Interviewer: The target is a DUF1993 domain-containing protein from Halieaceae, with this sequence: MTISLYEASIPGYLQVLDALGVVMAKGAEHYRARDEDVDTVLEARLHETMLPFSYQVHFVVAHSLGALEGMKAGLFGPPKNLPALDYAGLQAKVADAADTLRGVSEDEVNALAGTSMVFRLSSGDFPFTTEGFLLSFSLPNLHFHATTAYALLRMHGVELGKLDYLGALRTSN

The starting nanobody, numbered sequentially along its chain, is: QVQLVESGGGLVQAEGSLRLSCLVSGDTFLGDLMGWYRQAPGKQREFVARIAYYDITDYADSVRGRFTISKDNSKKTLYLQMGSLQPEDTAVYYCRLVGRDNYWGQGTQVTVSS

Folding the sequences together gives this model.
């Protein structure tokens, strides 16, 4: 009765990324149908002290594909040189991350279990096991940022429900 | 408890430079967001610059290119390097930390003479 590192990470990453792709596609269609520019959403924030929609989407990728890359490297840090993408560019980034993760082998990920890694900021290094990093830091951030991106679109009038956020459920039957 | 103490304010001529410091005591300097705000006489407090999660920096349009925010965790200090100062930059400058709670410093006066 144990969940592997692969089972704790990749299927859920794909679920969130694919659902965000659908959510963003609905966002683009909503703005197009109203003759409005969806790129105005890029700078929208839930609060002045929260990052705008564009960064929320970047960080969904950082805490999915980027988290896997960090576990492989033994090092996770601030994403550097984030490109100034428009909405369509962000859609492509999400899709590309999902495509990359679909190609990841179960054995490759499970070989990382129990290994040490560092979360590095300019302010210092924070040691983790891969499981500690995934479960206590990266997965909570993934859902925080994905929920924030979803909420920004929904509060701006995009017709979204809870099932759009959840995406494809992995039912037992 | 978190305490924020600003320093480095003063009187400076237009086009001059100042460096503000904000010493953080108490909880970790690793809060979610740190920044500088300012309040000119008779005006509302306004955003100046911030370092957010992942060391992402953001600036008000009025200071972009002239001001630089940075931090030094070993000294638990946030900095604001202010260049090309103009009289309209005259204000009390406040350090802010947004973590588990919102914390403000006491402010430091910056006066830019023409």

Designer: Every structure and binding outcome here comes from computational prediction rather than measurement.

Interviewer: The first trial changes the binder's Leu30 to Ile in CDR1 and Ile56 to Val in CDR2. Leu30 rests against the target's Phe126, and Ile56 against its Leu51, Tyr55 and Phe59. What happens?

Designer: The design ranks about level, so the parent sequence, the best so far, stays. Ile30 reaches the target's Leu121 as well as Phe126, while the shorter Val56 loses Phe59. The edits may offset each other, or each may matter little.

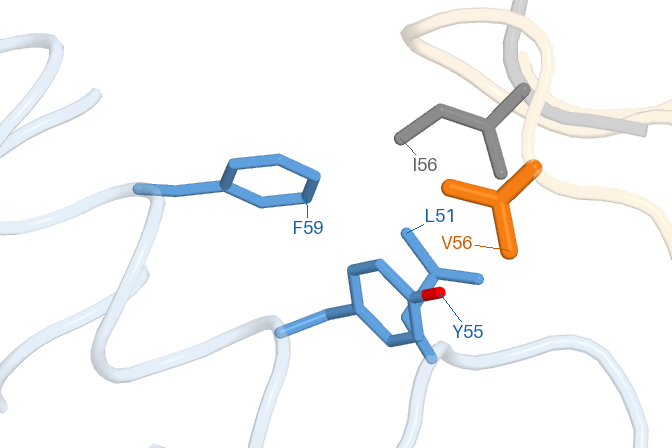
Ile56 to Val beside the target's Leu51, Tyr55 and Phe59, with the old side chain gray, the new one orange and target residues blue. Each close-up shows one of several predicted models, with close polar atoms joined by dashes; the description keeps to bonds found in a majority of the models.

Interviewer: The binder's Asp55, in CDR2, hydrogen-bonds to Ser122 in a target loop. What about Asp55 to Gly?

Designer: That is predicted to impair binding and is dropped. No reliable bound arrangement emerges. Glycine has no side chain to accept the hydrogen bond, which probably contributes.

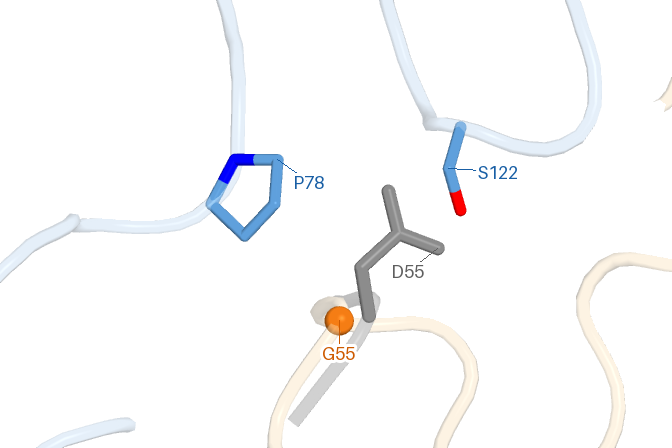
Asp55 to Gly, with the target's Pro78 and Ser122.

Interviewer: Next, Leu30 to Ile comes with Asp58 to Glu in CDR2. Leu30 touches the target's Phe126, and Asp58 forms a salt bridge with its Arg45.

Designer: The pair ranks higher, and both edits enter the parent sequence. Glu58 keeps the salt bridge, while Ile30 has no consistent target contact. Glutamate's extra reach may suit the arginine, but neither edit appears alone, so neither can take the credit.

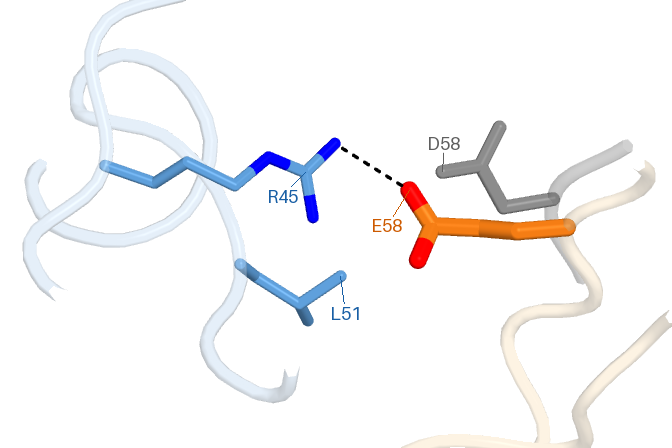
Asp58 to Glu, with the target's Arg45 and Leu51.

Interviewer: In the binder's CDR3, Asn102 makes no lasting contact with the target. How does Asn102 to Asp fare?

Designer: Predicted binding is essentially unchanged, and Asn102 stays. The aspartate also sits clear of the target, so its charge presumably finds no partner.

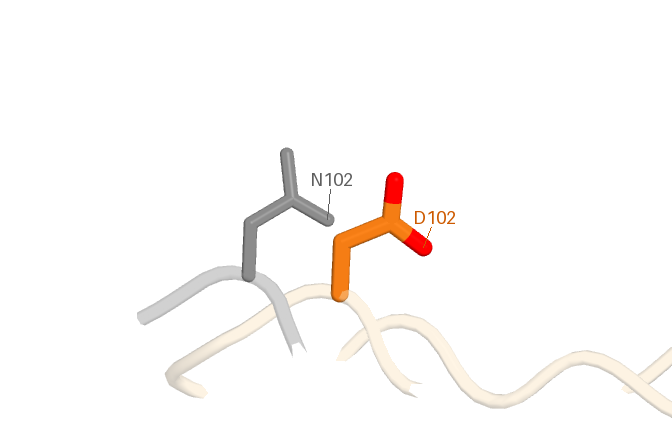
Asn102 to Asp, with no target residue close enough to draw.

Interviewer: What about Ile56 to Tyr, where the binder's isoleucine nestles against the target's Leu51, Tyr55 and Phe59?

Designer: It ranks far lower and is discarded. The complex has no trustworthy pose, so I can only infer the cause: this largely hydrophobic patch accommodates isoleucine or valine but may lack room for a tyrosine ring.

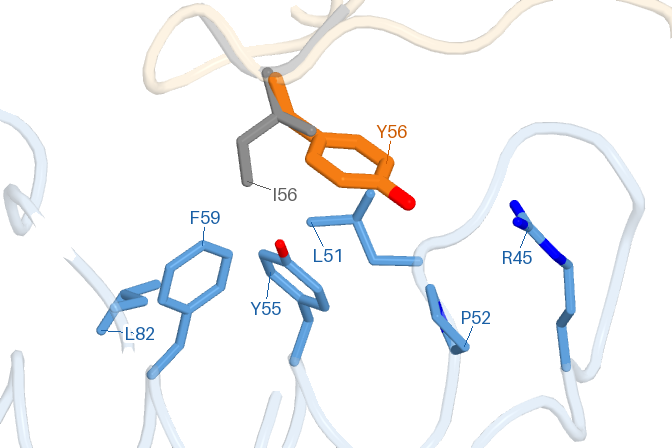
Ile56 to Tyr, with the target's Arg45, Leu51, Pro52, Tyr55, Phe59 and Leu82.

Interviewer: The binder's Phe29, in CDR1, has no regular contact with the target. What does Phe29 to Gly do?

Designer: It is predicted to improve binding and joins the parent sequence. Gly29 makes no steady contact either, but neighbouring Ile30 now leans on Phe119 in a target strand. Replacing a bulky ring with flexible glycine may let the loop settle closer.

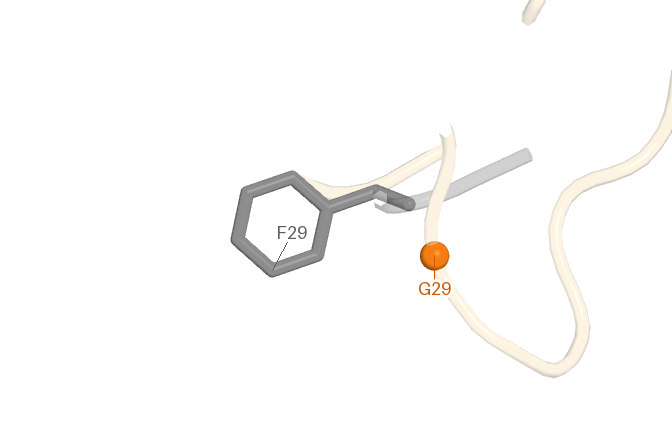
Phe29 to Gly, with no target residue within drawing range.

Interviewer: In the current parent sequence, Tyr53 of CDR2 hydrogen-bonds to Asn141 on a target helix. And Tyr53 to Glu?

Designer: The ranking hardly moves, so Tyr53 remains. Glu53 only grazes the target's Leu51 and His145, while the binder's Tyr54 gains a hydrogen bond to His145. That may compensate, or the bond to Asn141 may be worth little.

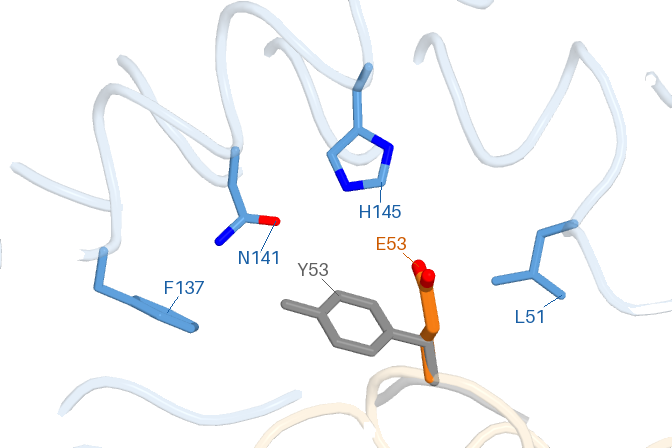
Tyr53 to Glu, with the target's Leu51, Phe137, Asn141 and His145.

Interviewer: The binder's Leu33, in CDR1, lies against Thr49 in a target loop. How about Leu33 to Lys?

Designer: This edit is predicted to impair binding severely and is set aside. Lys33 still meets Thr49, but the target's Glu48 loses its hydrogen bond with the binder's Tyr37 and its salt bridges with the binder's Arg50 and Arg96. Another positive charge near those arginines may disrupt the arrangement.

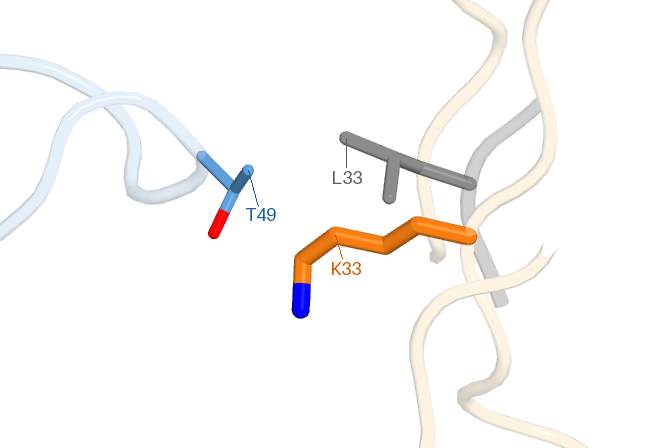
Leu33 to Lys, with the target's Thr49.

Interviewer: Now take Tyr54 to Asn in CDR2. The binder's tyrosine packs against the target's Phe59, His63, Pro79 and Phe119, and hydrogen-bonds to His63.

Designer: The design ranks much lower, and Tyr54 stays. No binding pose is predicted with confidence. Asparagine can form hydrogen bonds, but it is probably too short and polar to replace a ring among these residues.

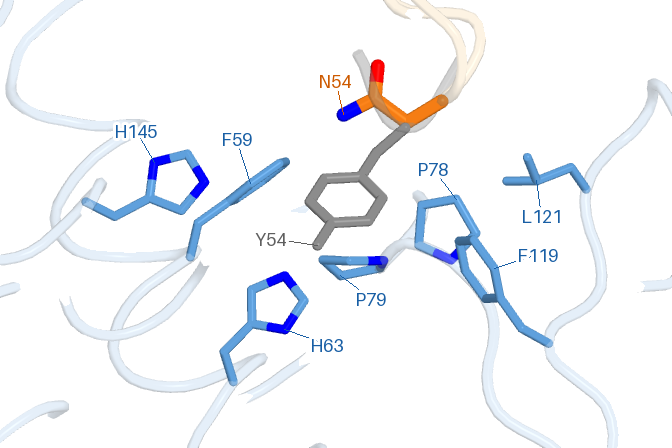
Tyr54 to Asn, with target residues including Phe59, His63, Pro79 and Phe119.

Interviewer: The binder's Asp101, in CDR3, has no stable contact with the target. What comes of Asp101 to Gly?

Designer: It ranks higher and is carried forward. Gly101 makes no stable contact either. Elsewhere, the binder's Tyr54 leaves the target's Pro79, and the binder's Lys71 loses a hydrogen bond to the target's Ser122. The contacts do not explain the gain, though removing a charge or loosening the loop might.

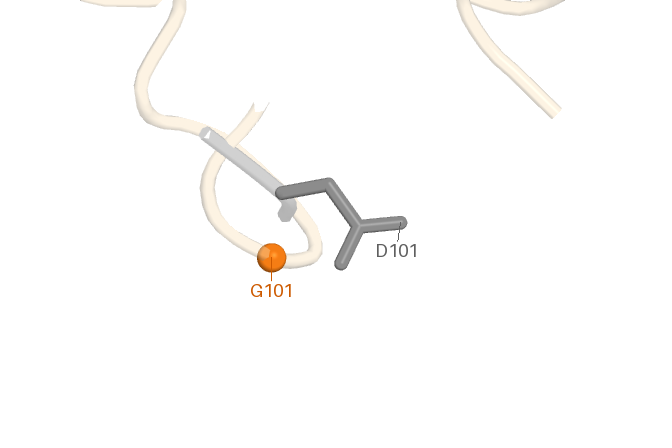
Asp101 to Gly, with no target residue near enough to show.

Interviewer: Back at the binder's Leu33, which rests on the target's Thr49, what about Leu33 to Val?

Designer: Valine is predicted to impair binding, so leucine stays. Val33 scarcely reaches Thr49, probably because it is shorter. The binder's Ile30 picks up the target's Phe137, while its Asp55 loses contact with the target's Pro78.

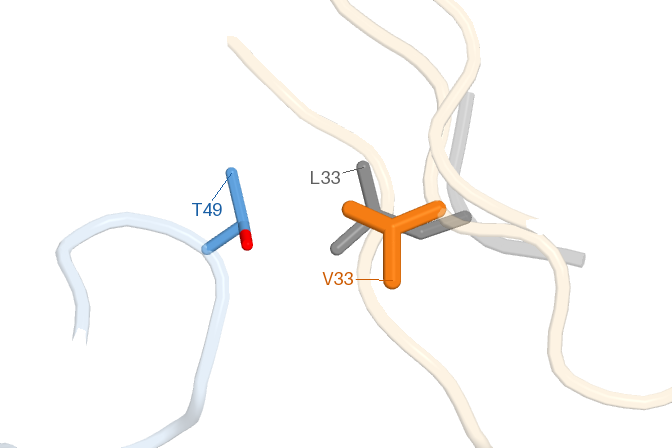
Leu33 to Val, with the target's Thr49.

Interviewer: Suppose Leu33 to Val is paired with Tyr54 to Asp. Leu33 touches the target's Thr49, while Tyr54 now packs against its Phe59 and His63 and hydrogen-bonds to His63.

Designer: Together they rank far lower, and neither is kept. Val33 only brushes Thr49, and Asp54 holds no steady contact. The binder's Arg50 loses its salt bridge to the target's Glu48, and Asp55 loses the target's Pro78 and Ser122 backbone, although the binder's Ile30 and Tyr53 gain packing. Val33 alone costs less, so a small, charged residue replacing the ring likely adds to the damage.

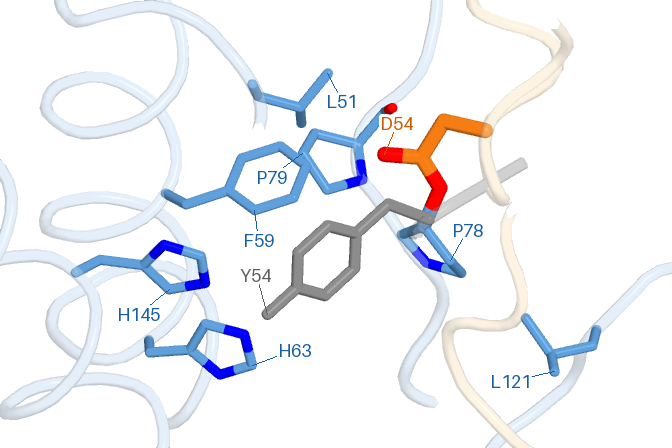
Tyr54 to Asp, with target residues including Phe59, His63, Pro78 and Leu121.

Interviewer: Asn102 to Asp comes up again, now with Gly101 beside it in the binder. Asn102 still has no regular target contact.

Designer: Predicted binding again holds level, and the parent sequence stands. Asp102 remains out of contact, suggesting that this position is indifferent to the swap.

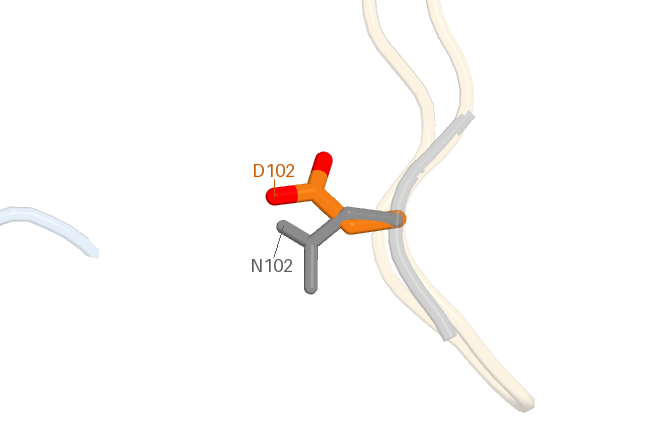
Asn102 to Asp, with no target residue in drawing range.

Interviewer: The binder's Asp55 now touches the target's Pro78 and hydrogen-bonds to both the backbone and side chain of its Ser122. What about Asp55 to Thr?

Designer: It ranks lower and is not adopted. Thr55 keeps Pro78 but loses the bonds to Ser122. The binder's Tyr54 also loses its packing on the target's Phe59 and its bond to His63, and framework Asn73 loses its bond to the Ser122 backbone. The binder's Tyr53 gains packing on the target's Leu51, Phe59 and His145, apparently too little to compensate. Given the glycine result too, the carboxylate seems to hold CDR2 in position.

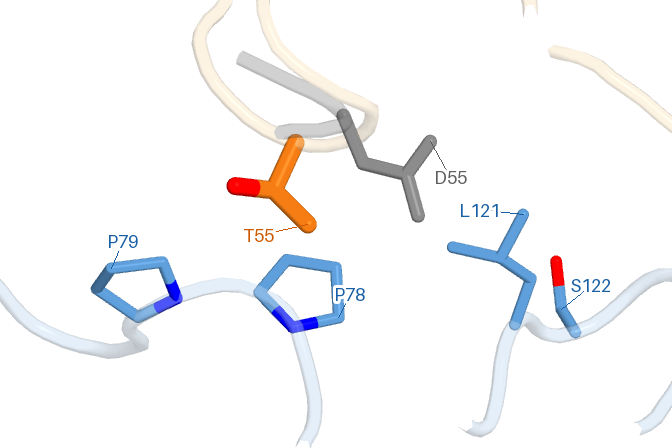
Asp55 to Thr, with the target's Pro78, Pro79, Leu121 and Ser122.

Interviewer: And Leu33 to Pro, where the binder's leucine sits against the target's Thr49?

Designer: Proline is predicted to impair binding, and the edit is dropped. Pro33 has no lasting target contact, and the binder's Arg50 packs against Thr49 instead. With valine short and lysine charged, this position appears to need both leucine's reach and its neutrality.

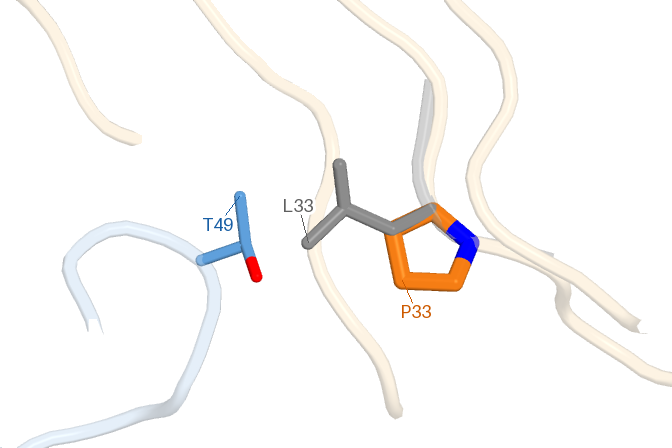
Leu33 to Pro, with the target's Thr49.

Interviewer: How does Tyr54 to Val fare? The binder's ring lies against the target's Phe59 and His63, with its hydrogen bond to His63.

Designer: The variant ranks lower, so tyrosine is retained. Val54 touches the target's Phe59, Pro78 and Leu121 but loses His63, and the binder's Asp55 slips off Pro78. The penalty is milder than with asparagine, suggesting that hydrophobic packing does part of tyrosine's job.

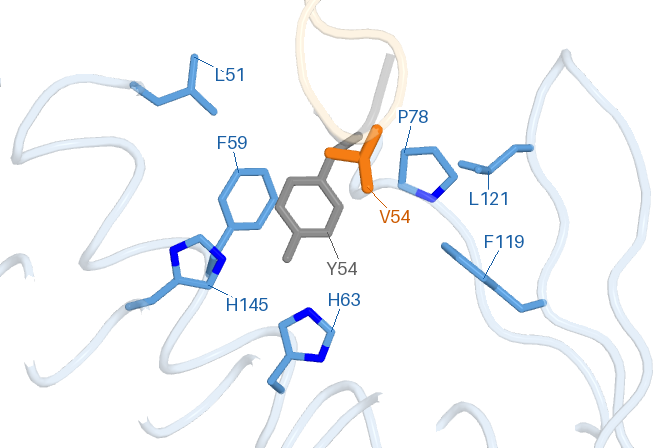
Tyr54 to Val, with target residues including Phe59, His63, Pro78 and Leu121.

Interviewer: Which design is best overall?

Designer: The one carrying Phe29 to Gly, Leu30 to Ile, Asp58 to Glu and Asp101 to Gly. It ranks far higher than the start, with moderate confidence in its predicted interface.

Its sequence is: QVQLVESGGGLVQAEGSLRLSCLVSGDTGIGDLMGWYRQAPGKQREFVARIAYYDITEYADSVRGRFTISKDNSKKTLYLQMGSLQPEDTAVYYCRLVGRGNYWGQGTQVTVSS

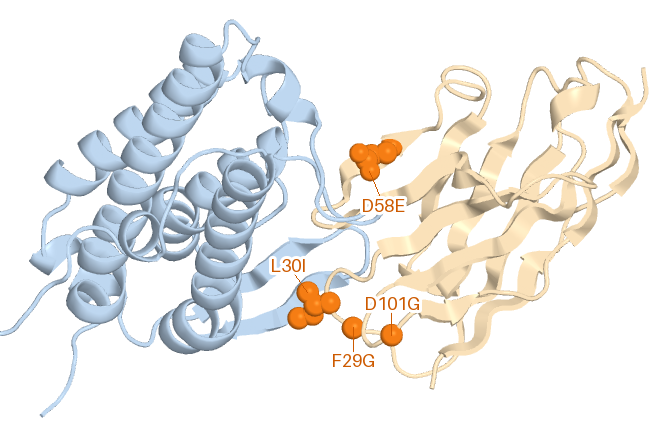
The whole final complex, with the target pale blue, the binder pale orange and side chains that differ from the start as orange spheres.

Interviewer: What does this target want from a binder?

Designer: The predictions favor a firmly placed CDR2. That means an aromatic hydrogen-bonding residue, Tyr54, against the target's Phe59 and His63; a carboxylate, Asp55, at its Ser122; and a compact hydrophobic residue, Ile56, on its Leu51, Tyr55 and Phe59.

They also favor the binder's Leu33 on the target's Thr49, with Tyr37, Arg50 and Arg96 gathered around the target's Glu48. An acidic residue at binder position 58 pairs with the target's Arg45, and a hydrophobic one at 30 meets its Phe119 and Phe126. Glycine is favored at binder positions 29 and 101, probably for indirect reasons, while 53 and 102 tolerate the acidic replacements tried.

The changes they disfavor in the binder are smaller residues at 54, especially polar ones, loss of the carboxylate at 55, a bulky ring at 56, and a shorter or positively charged side chain at 33.